# Shaping a minibinder for an EthD family reductase

A lone tryptophan sits on a helix in the binding site of this target, an EthD family reductase from Chloroflexota. Around it lie acidic side chains, strand valines and loops.

Target sequence: MIKLTFVFRRPKHIADFEEHWANEFVPLVEQLPGLCRVSVAVVIGEPSGPSNFYKLHELYFSDRAALDAALASAQGVQAEQLLKTFAADITTLLFSEHFEEDVRAGTTV

Starting minibinder, 74 residues: MEFKSEDEAFAEFGLIYYLLRKALQRSDDGDPELRQAYEAYRKAFKRYDRDESDANFQRLFAAYQRARDELRRQ

All structures and binding effects here are computed, and would take experiments to confirm. Each variant is compared with its parent, the best design so far.

## D7Q/G30K

Binder Asp7, in helix 1, forms a salt bridge with target Arg10, touches Ile44 and Pro50, and hydrogen-bonds to the Ser51 backbone. The binder's loop residue Gly30 has no lasting contact. What would you anticipate from D7Q/G30K?

A predicted improvement, and both replacements are kept. Gln7 hydrogen-bonds to Arg10 and the target backbone at both Ser51 and Phe53. Lys30 finds no partner, so glutamine is the likelier contributor, though neither is tested alone.

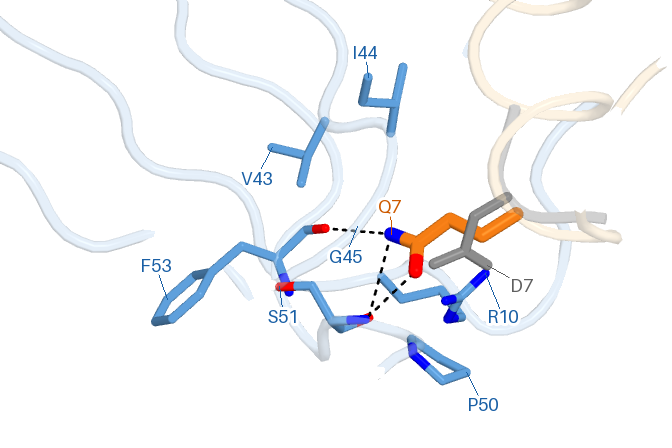
D7Q, old side chain gray and new orange, with target residues including Arg10, Ile44, Ser51 and Phe53 in blue. Each close-up shows one of several predicted models, with close polar atoms joined by dashes; a bond that most other predictions lack is treated as absent in the text.

## E2R

Binder Glu2 lies in a loop, without persistent target contact. Is E2R worth pursuing?

Not for binding, which is predicted to stay about the same. Arg2 also leaves the target alone, and the parent stands.

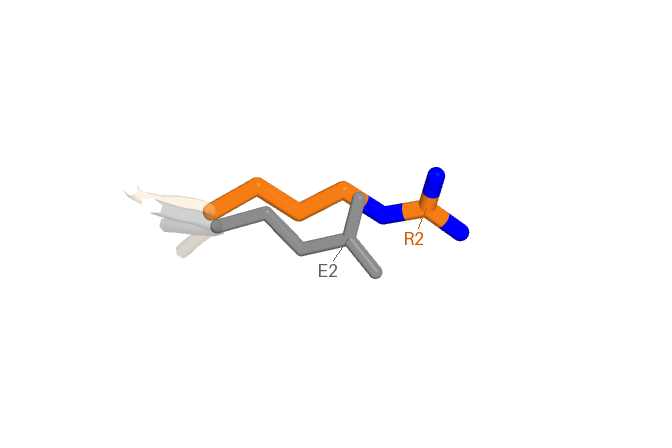
E2R, with no target residue near enough to draw.

## F10K/D49L

Binder Phe10, in helix 1, rests against target Ile14. Binder Asp49, in helix 2, hydrogen-bonds to the backbone of Ile14 and Ala15, near the target's like-charged Asp16. Briefly, what does F10K/D49L do to binding?

It impairs predicted binding and is dropped. No reliable bound arrangement emerges, so there are no new contacts to interpret. Losing both holds on one target segment is a plausible cause.

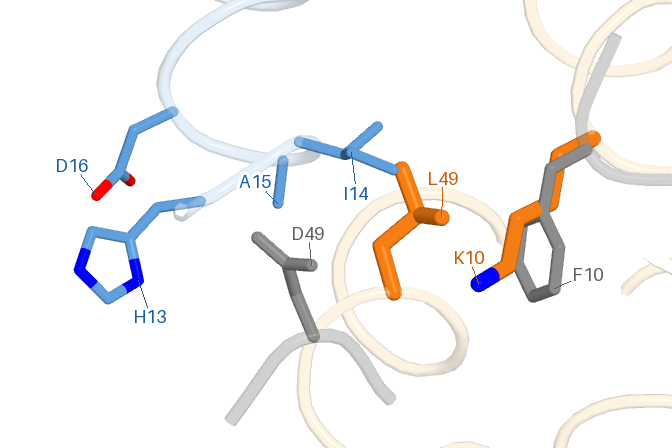
F10K/D49L with target His13, Ile14, Ala15 and Asp16.

## R21L

Binder Arg21, in helix 1, lies against target Ala22 and Asn23. Does R21L make the binder less sticky?

No, it is modelled as about equally sticky, so the parent stays. Leucine touches the same two residues, suggesting that arginine's charge adds little here.

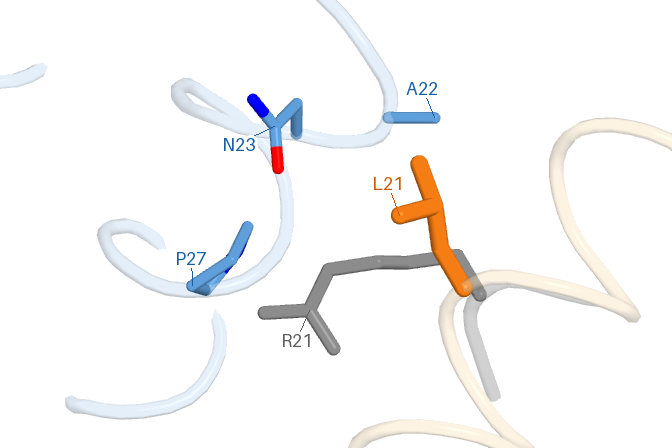
R21L with target Ala22, Asn23 and Pro27.

## G14A/K22R

In binder helix 1, Gly14 grazes target Glu18 and Tyr54, while Lys22 forms a salt bridge with target Glu30. What would you expect from G14A/K22R?

Essentially no predicted change, and neither is kept. Ala14 settles against Glu18 and Arg22 preserves the bridge. Contacts gained elsewhere may be offset by lost packing at binder Gln7.

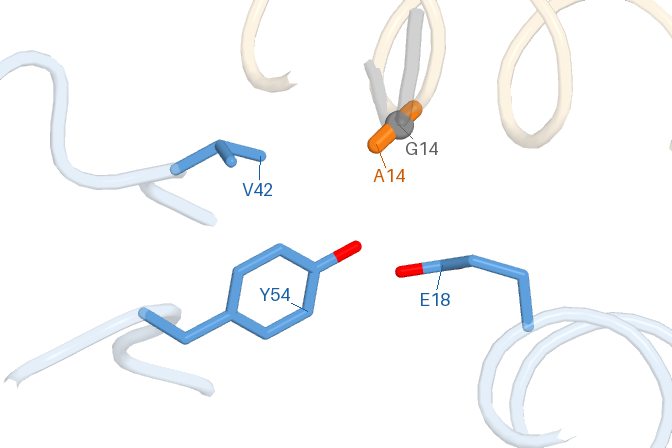
G14A with target Glu18, Val42 and Tyr54.

## Q25R

Binder Gln25, in helix 1, has no regular target partner. Is Q25R worth pursuing?

Yes, it is predicted to bind better and joins the parent. Arg25 hydrogen-bonds to the backbone of target Ala22 and leans on Pro27. The longer side chain probably spans a gap that glutamine cannot.

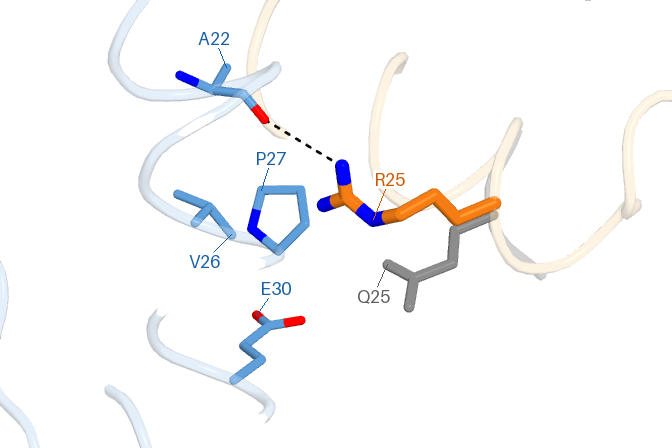
Q25R with target Ala22, Val26, Pro27 and Glu30.

## R21A

Binder Arg21 now hydrogen-bonds to target Asn23, besides touching it and Ala22. In short, how does R21A affect binding?

It improves predicted binding and is carried forward. Ala21 retains only the Ala22 contact, so the contacts do not explain the gain. Perhaps a small residue fits more easily one turn from binder Arg25.

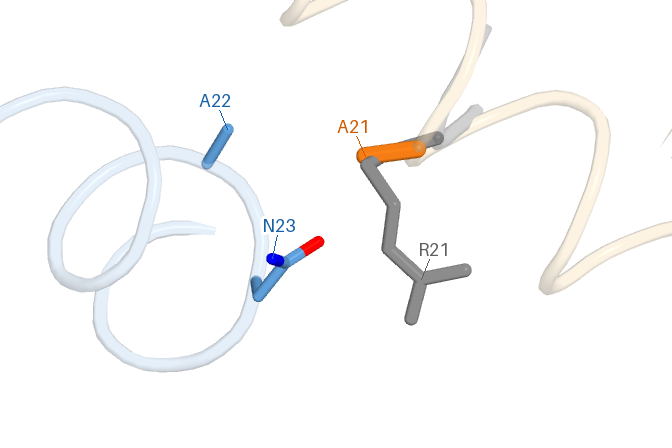
R21A with target Ala22 and Asn23.

## D49L

Binder Asp49 touches target His13 and Ala15 and still bonds to the backbone of Ile14 and Ala15. With D49L alone, does the binder become less sticky?

Yes, far less sticky by prediction, so Asp49 stays. Leu49 meets target Ala15, Asp16 and Glu19, the binder shifts, and its Gln7 loses hold of target Ile44 and Ser51. Leucine's side chain cannot accept hydrogen bonds from backbone amides, which likely removes an anchor.

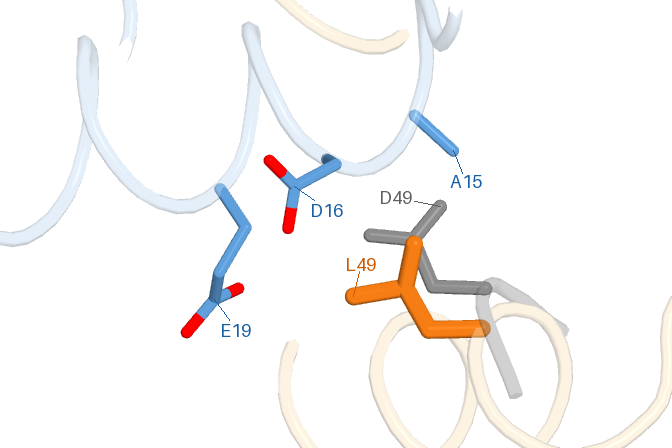
D49L with target Ala15, Asp16 and Glu19, the old binder overlaid on the new pose.

## F10W

Binder Phe10 still sits against target Ile14. If you tried F10W, what would you anticipate?

A computed improvement, making this the new parent. Trp10 keeps the Ile14 contact, while binder Tyr17 gains a hydrogen bond to target Asn23 and binder Phe45 reaches target Glu18. The broader ring may cover the hydrophobic isoleucine more fully.

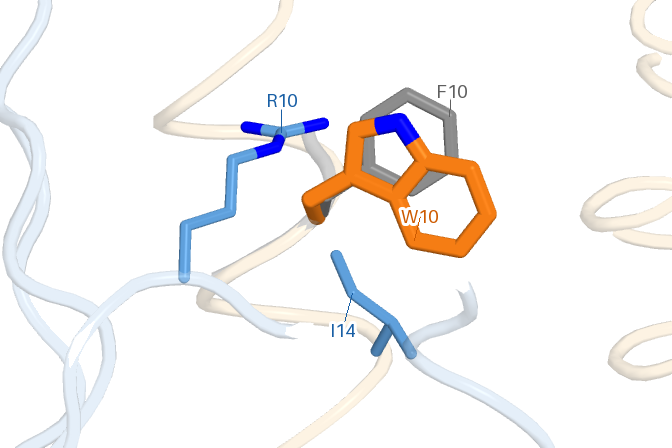
F10W with target Arg10 and Ile14.

## A21K/K46Y

Binder Ala21 touches target Ala22, and binder Lys46, in helix 2, touches target Ala15. Is A21K/K46Y worth taking further?

No, it is predicted to bind worse and is discarded. Lys21 hydrogen-bonds to target Asn23 and Tyr46 to target Glu19, but binder Tyr38 loses its own bond to Asn23. Renewed bulk at position 21 may be the cost, although either replacement could be responsible.

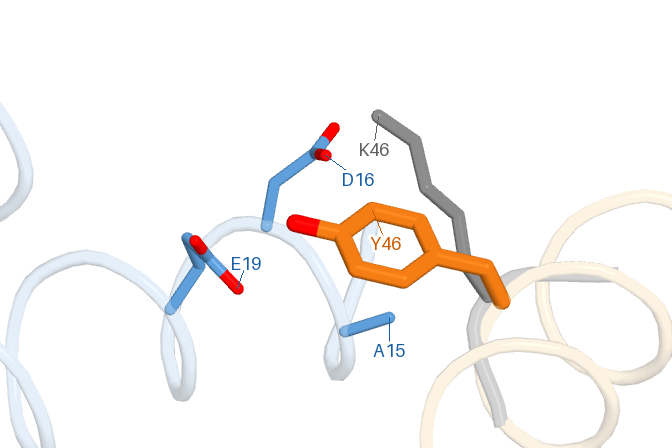
K46Y with target Ala15, Asp16 and Glu19.

## R26A

Binder Arg26, in helix 1, makes no sustained target contact. Briefly, R26A and binding?

No appreciable effect is predicted, and the parent remains. Alanine is equally unengaged, as suits a position outside the interface.

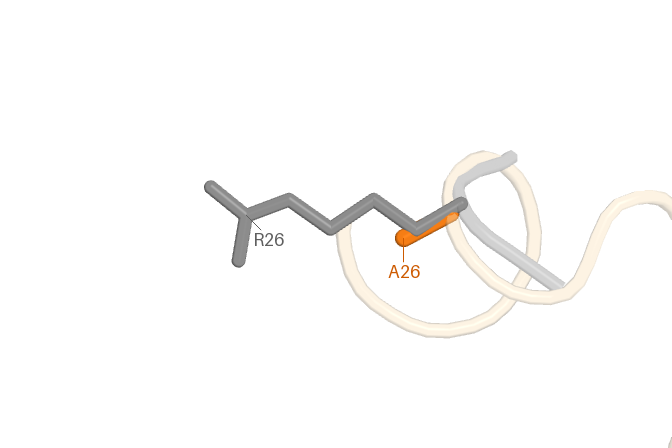
R26A, with no target residue close enough to show.

## Y17F/Y18R

In helix 1, binder Tyr17 touches target Glu18 and Ala22 and hydrogen-bonds to Glu19 and Asn23. Binder Tyr18 nestles against target Trp21, Val26 and Val40. Does Y17F/Y18R make the binder less sticky?

Yes, it is modelled as less sticky, and both tyrosines stay. Phe17 still packs but lacks the hydrogen-bonding hydroxyl. Arg18 touches only Trp21, and the salt bridge to target Glu30 disappears. A charge probably suits this hydrophobic patch poorly, but the two effects cannot be separated.

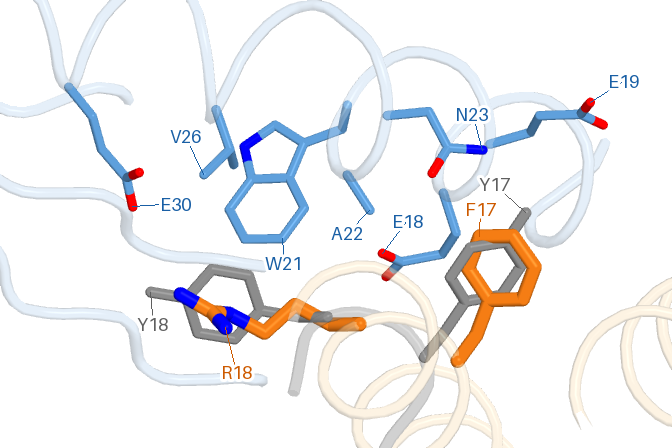
Y17F/Y18R with target residues including Glu19, Trp21, Asn23 and Val26.

## Q36R/Y38K

In binder helix 2, Gln36 has no stable target partner and Tyr38 hydrogen-bonds to target Asn23. What outcome would you expect from Q36R/Y38K?

An improvement in predicted binding, so both enter the parent. Lys38 keeps the Asn23 bond, Arg36 stays unengaged, and binder Lys46 gains a salt bridge with target Asp16. Positive charge from either replacement may complement this acidic helix.

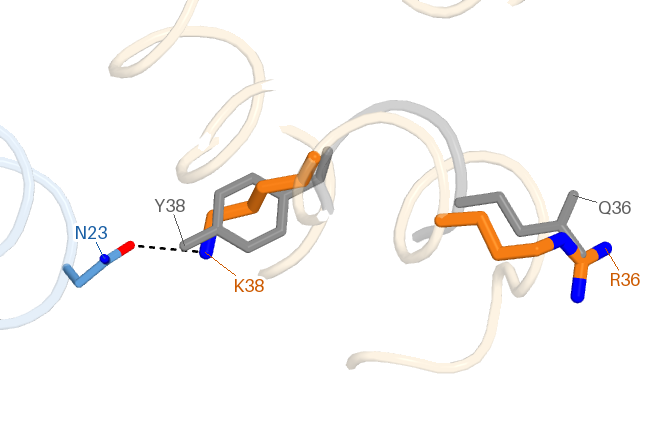
Q36R/Y38K with target Asn23.

## K22R

Binder Lys22 still pairs with target Glu30. Is K22R worth pursuing by itself?

Not for binding, which is computed to be about unchanged, so lysine stays. This time Arg22 forms no lasting bridge, suggesting that the pairing contributes little.

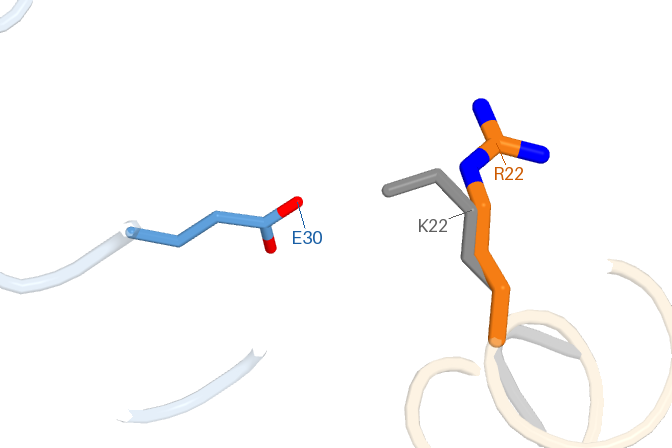
K22R with target Glu30.

## W10F/K38F

Binder Trp10 covers target Ile14, and binder Lys38 bonds to target Asn23. In brief, what does W10F/K38F do?

It impairs predicted binding and is set aside. Phe10 still meets Ile14, but Phe38 only brushes Asn23, and binder Phe45 loses target Glu18. Undoing the earlier tryptophan gain probably matters, and so may losing lysine's bond and charge.

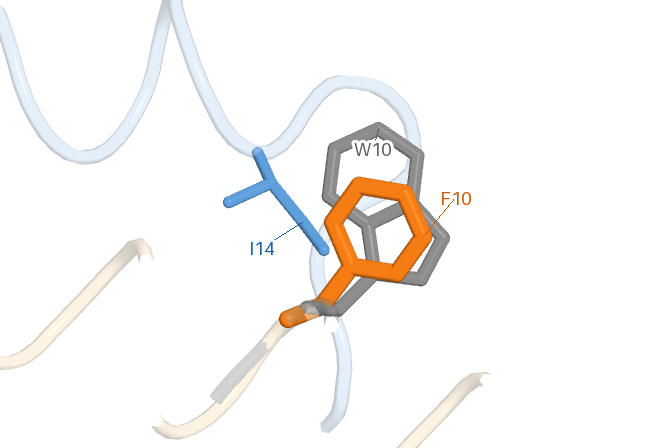
W10F with target Ile14.

## D49K

Binder Asp49 lies against target His13, Ile14 and Ala15, bonding to the backbone of the latter two. Would D49K leave the binder less sticky?

Yes, predicted binding falls sharply, and the parent is retained. Lys49 forms salt bridges with target Asp16 and Glu19, but the backbone bonds vanish, as does binder Lys46's bridge to Asp16. Charge pairing apparently cannot replace the backbone anchor.

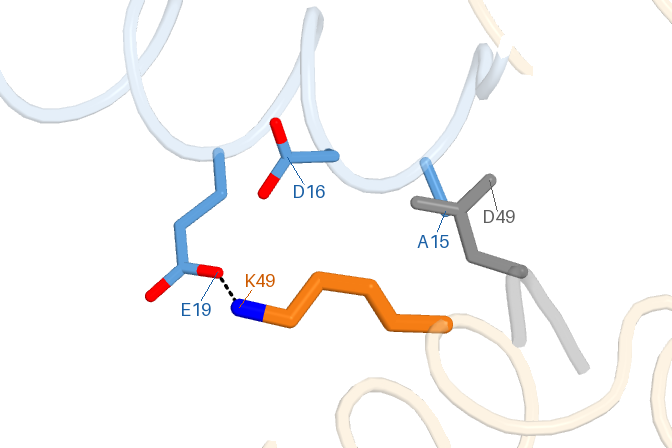
D49K with target Ala15, Asp16 and Glu19, the old binder overlaid on the new pose.

## The resulting design

The best design carries D7Q/F10W/R21A/Q25R/G30K/Q36R/Y38K and is predicted to bind far better than the start, with a confidently modelled interface.

Final sequence: MEFKSEQEAWAEFGLIYYLLAKALRRSDDKDPELRRAKEAYRKAFKRYDRDESDANFQRLFAAYQRARDELRRQ

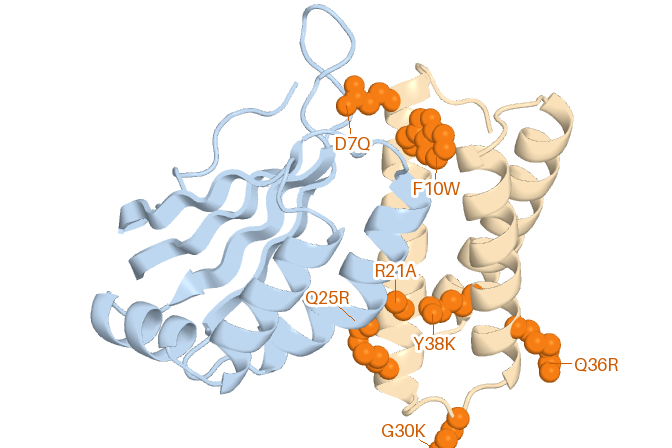
The final complex, target pale blue and binder pale orange, with side chains that differ from the start as orange spheres.

## What this target wants

The predictions favor side chains that hydrogen-bond to the target's backbone: binder Asp49 to Ile14 and Ala15, binder Gln7 to Val43, Ser51 and Phe53, and binder Arg25 to Ala22.

They also favor aromatic packing, with binder Trp10 and Phe45 on target Ile14, Tyr17 along the target helix, and Tyr18 against the target's Trp21 patch. Binder position 21 does best as a small alanine, while lysines at 38 and 46 suit target Asn23 and Asp16.

Above all, the predictions argue against replacing binder Asp49 with leucine or lysine. More tentatively, since the evidence comes from paired replacements, they discourage charge at binder positions 10 and 18, a long side chain at 21, and loss of the hydrogen-bonding groups at 17 and 38.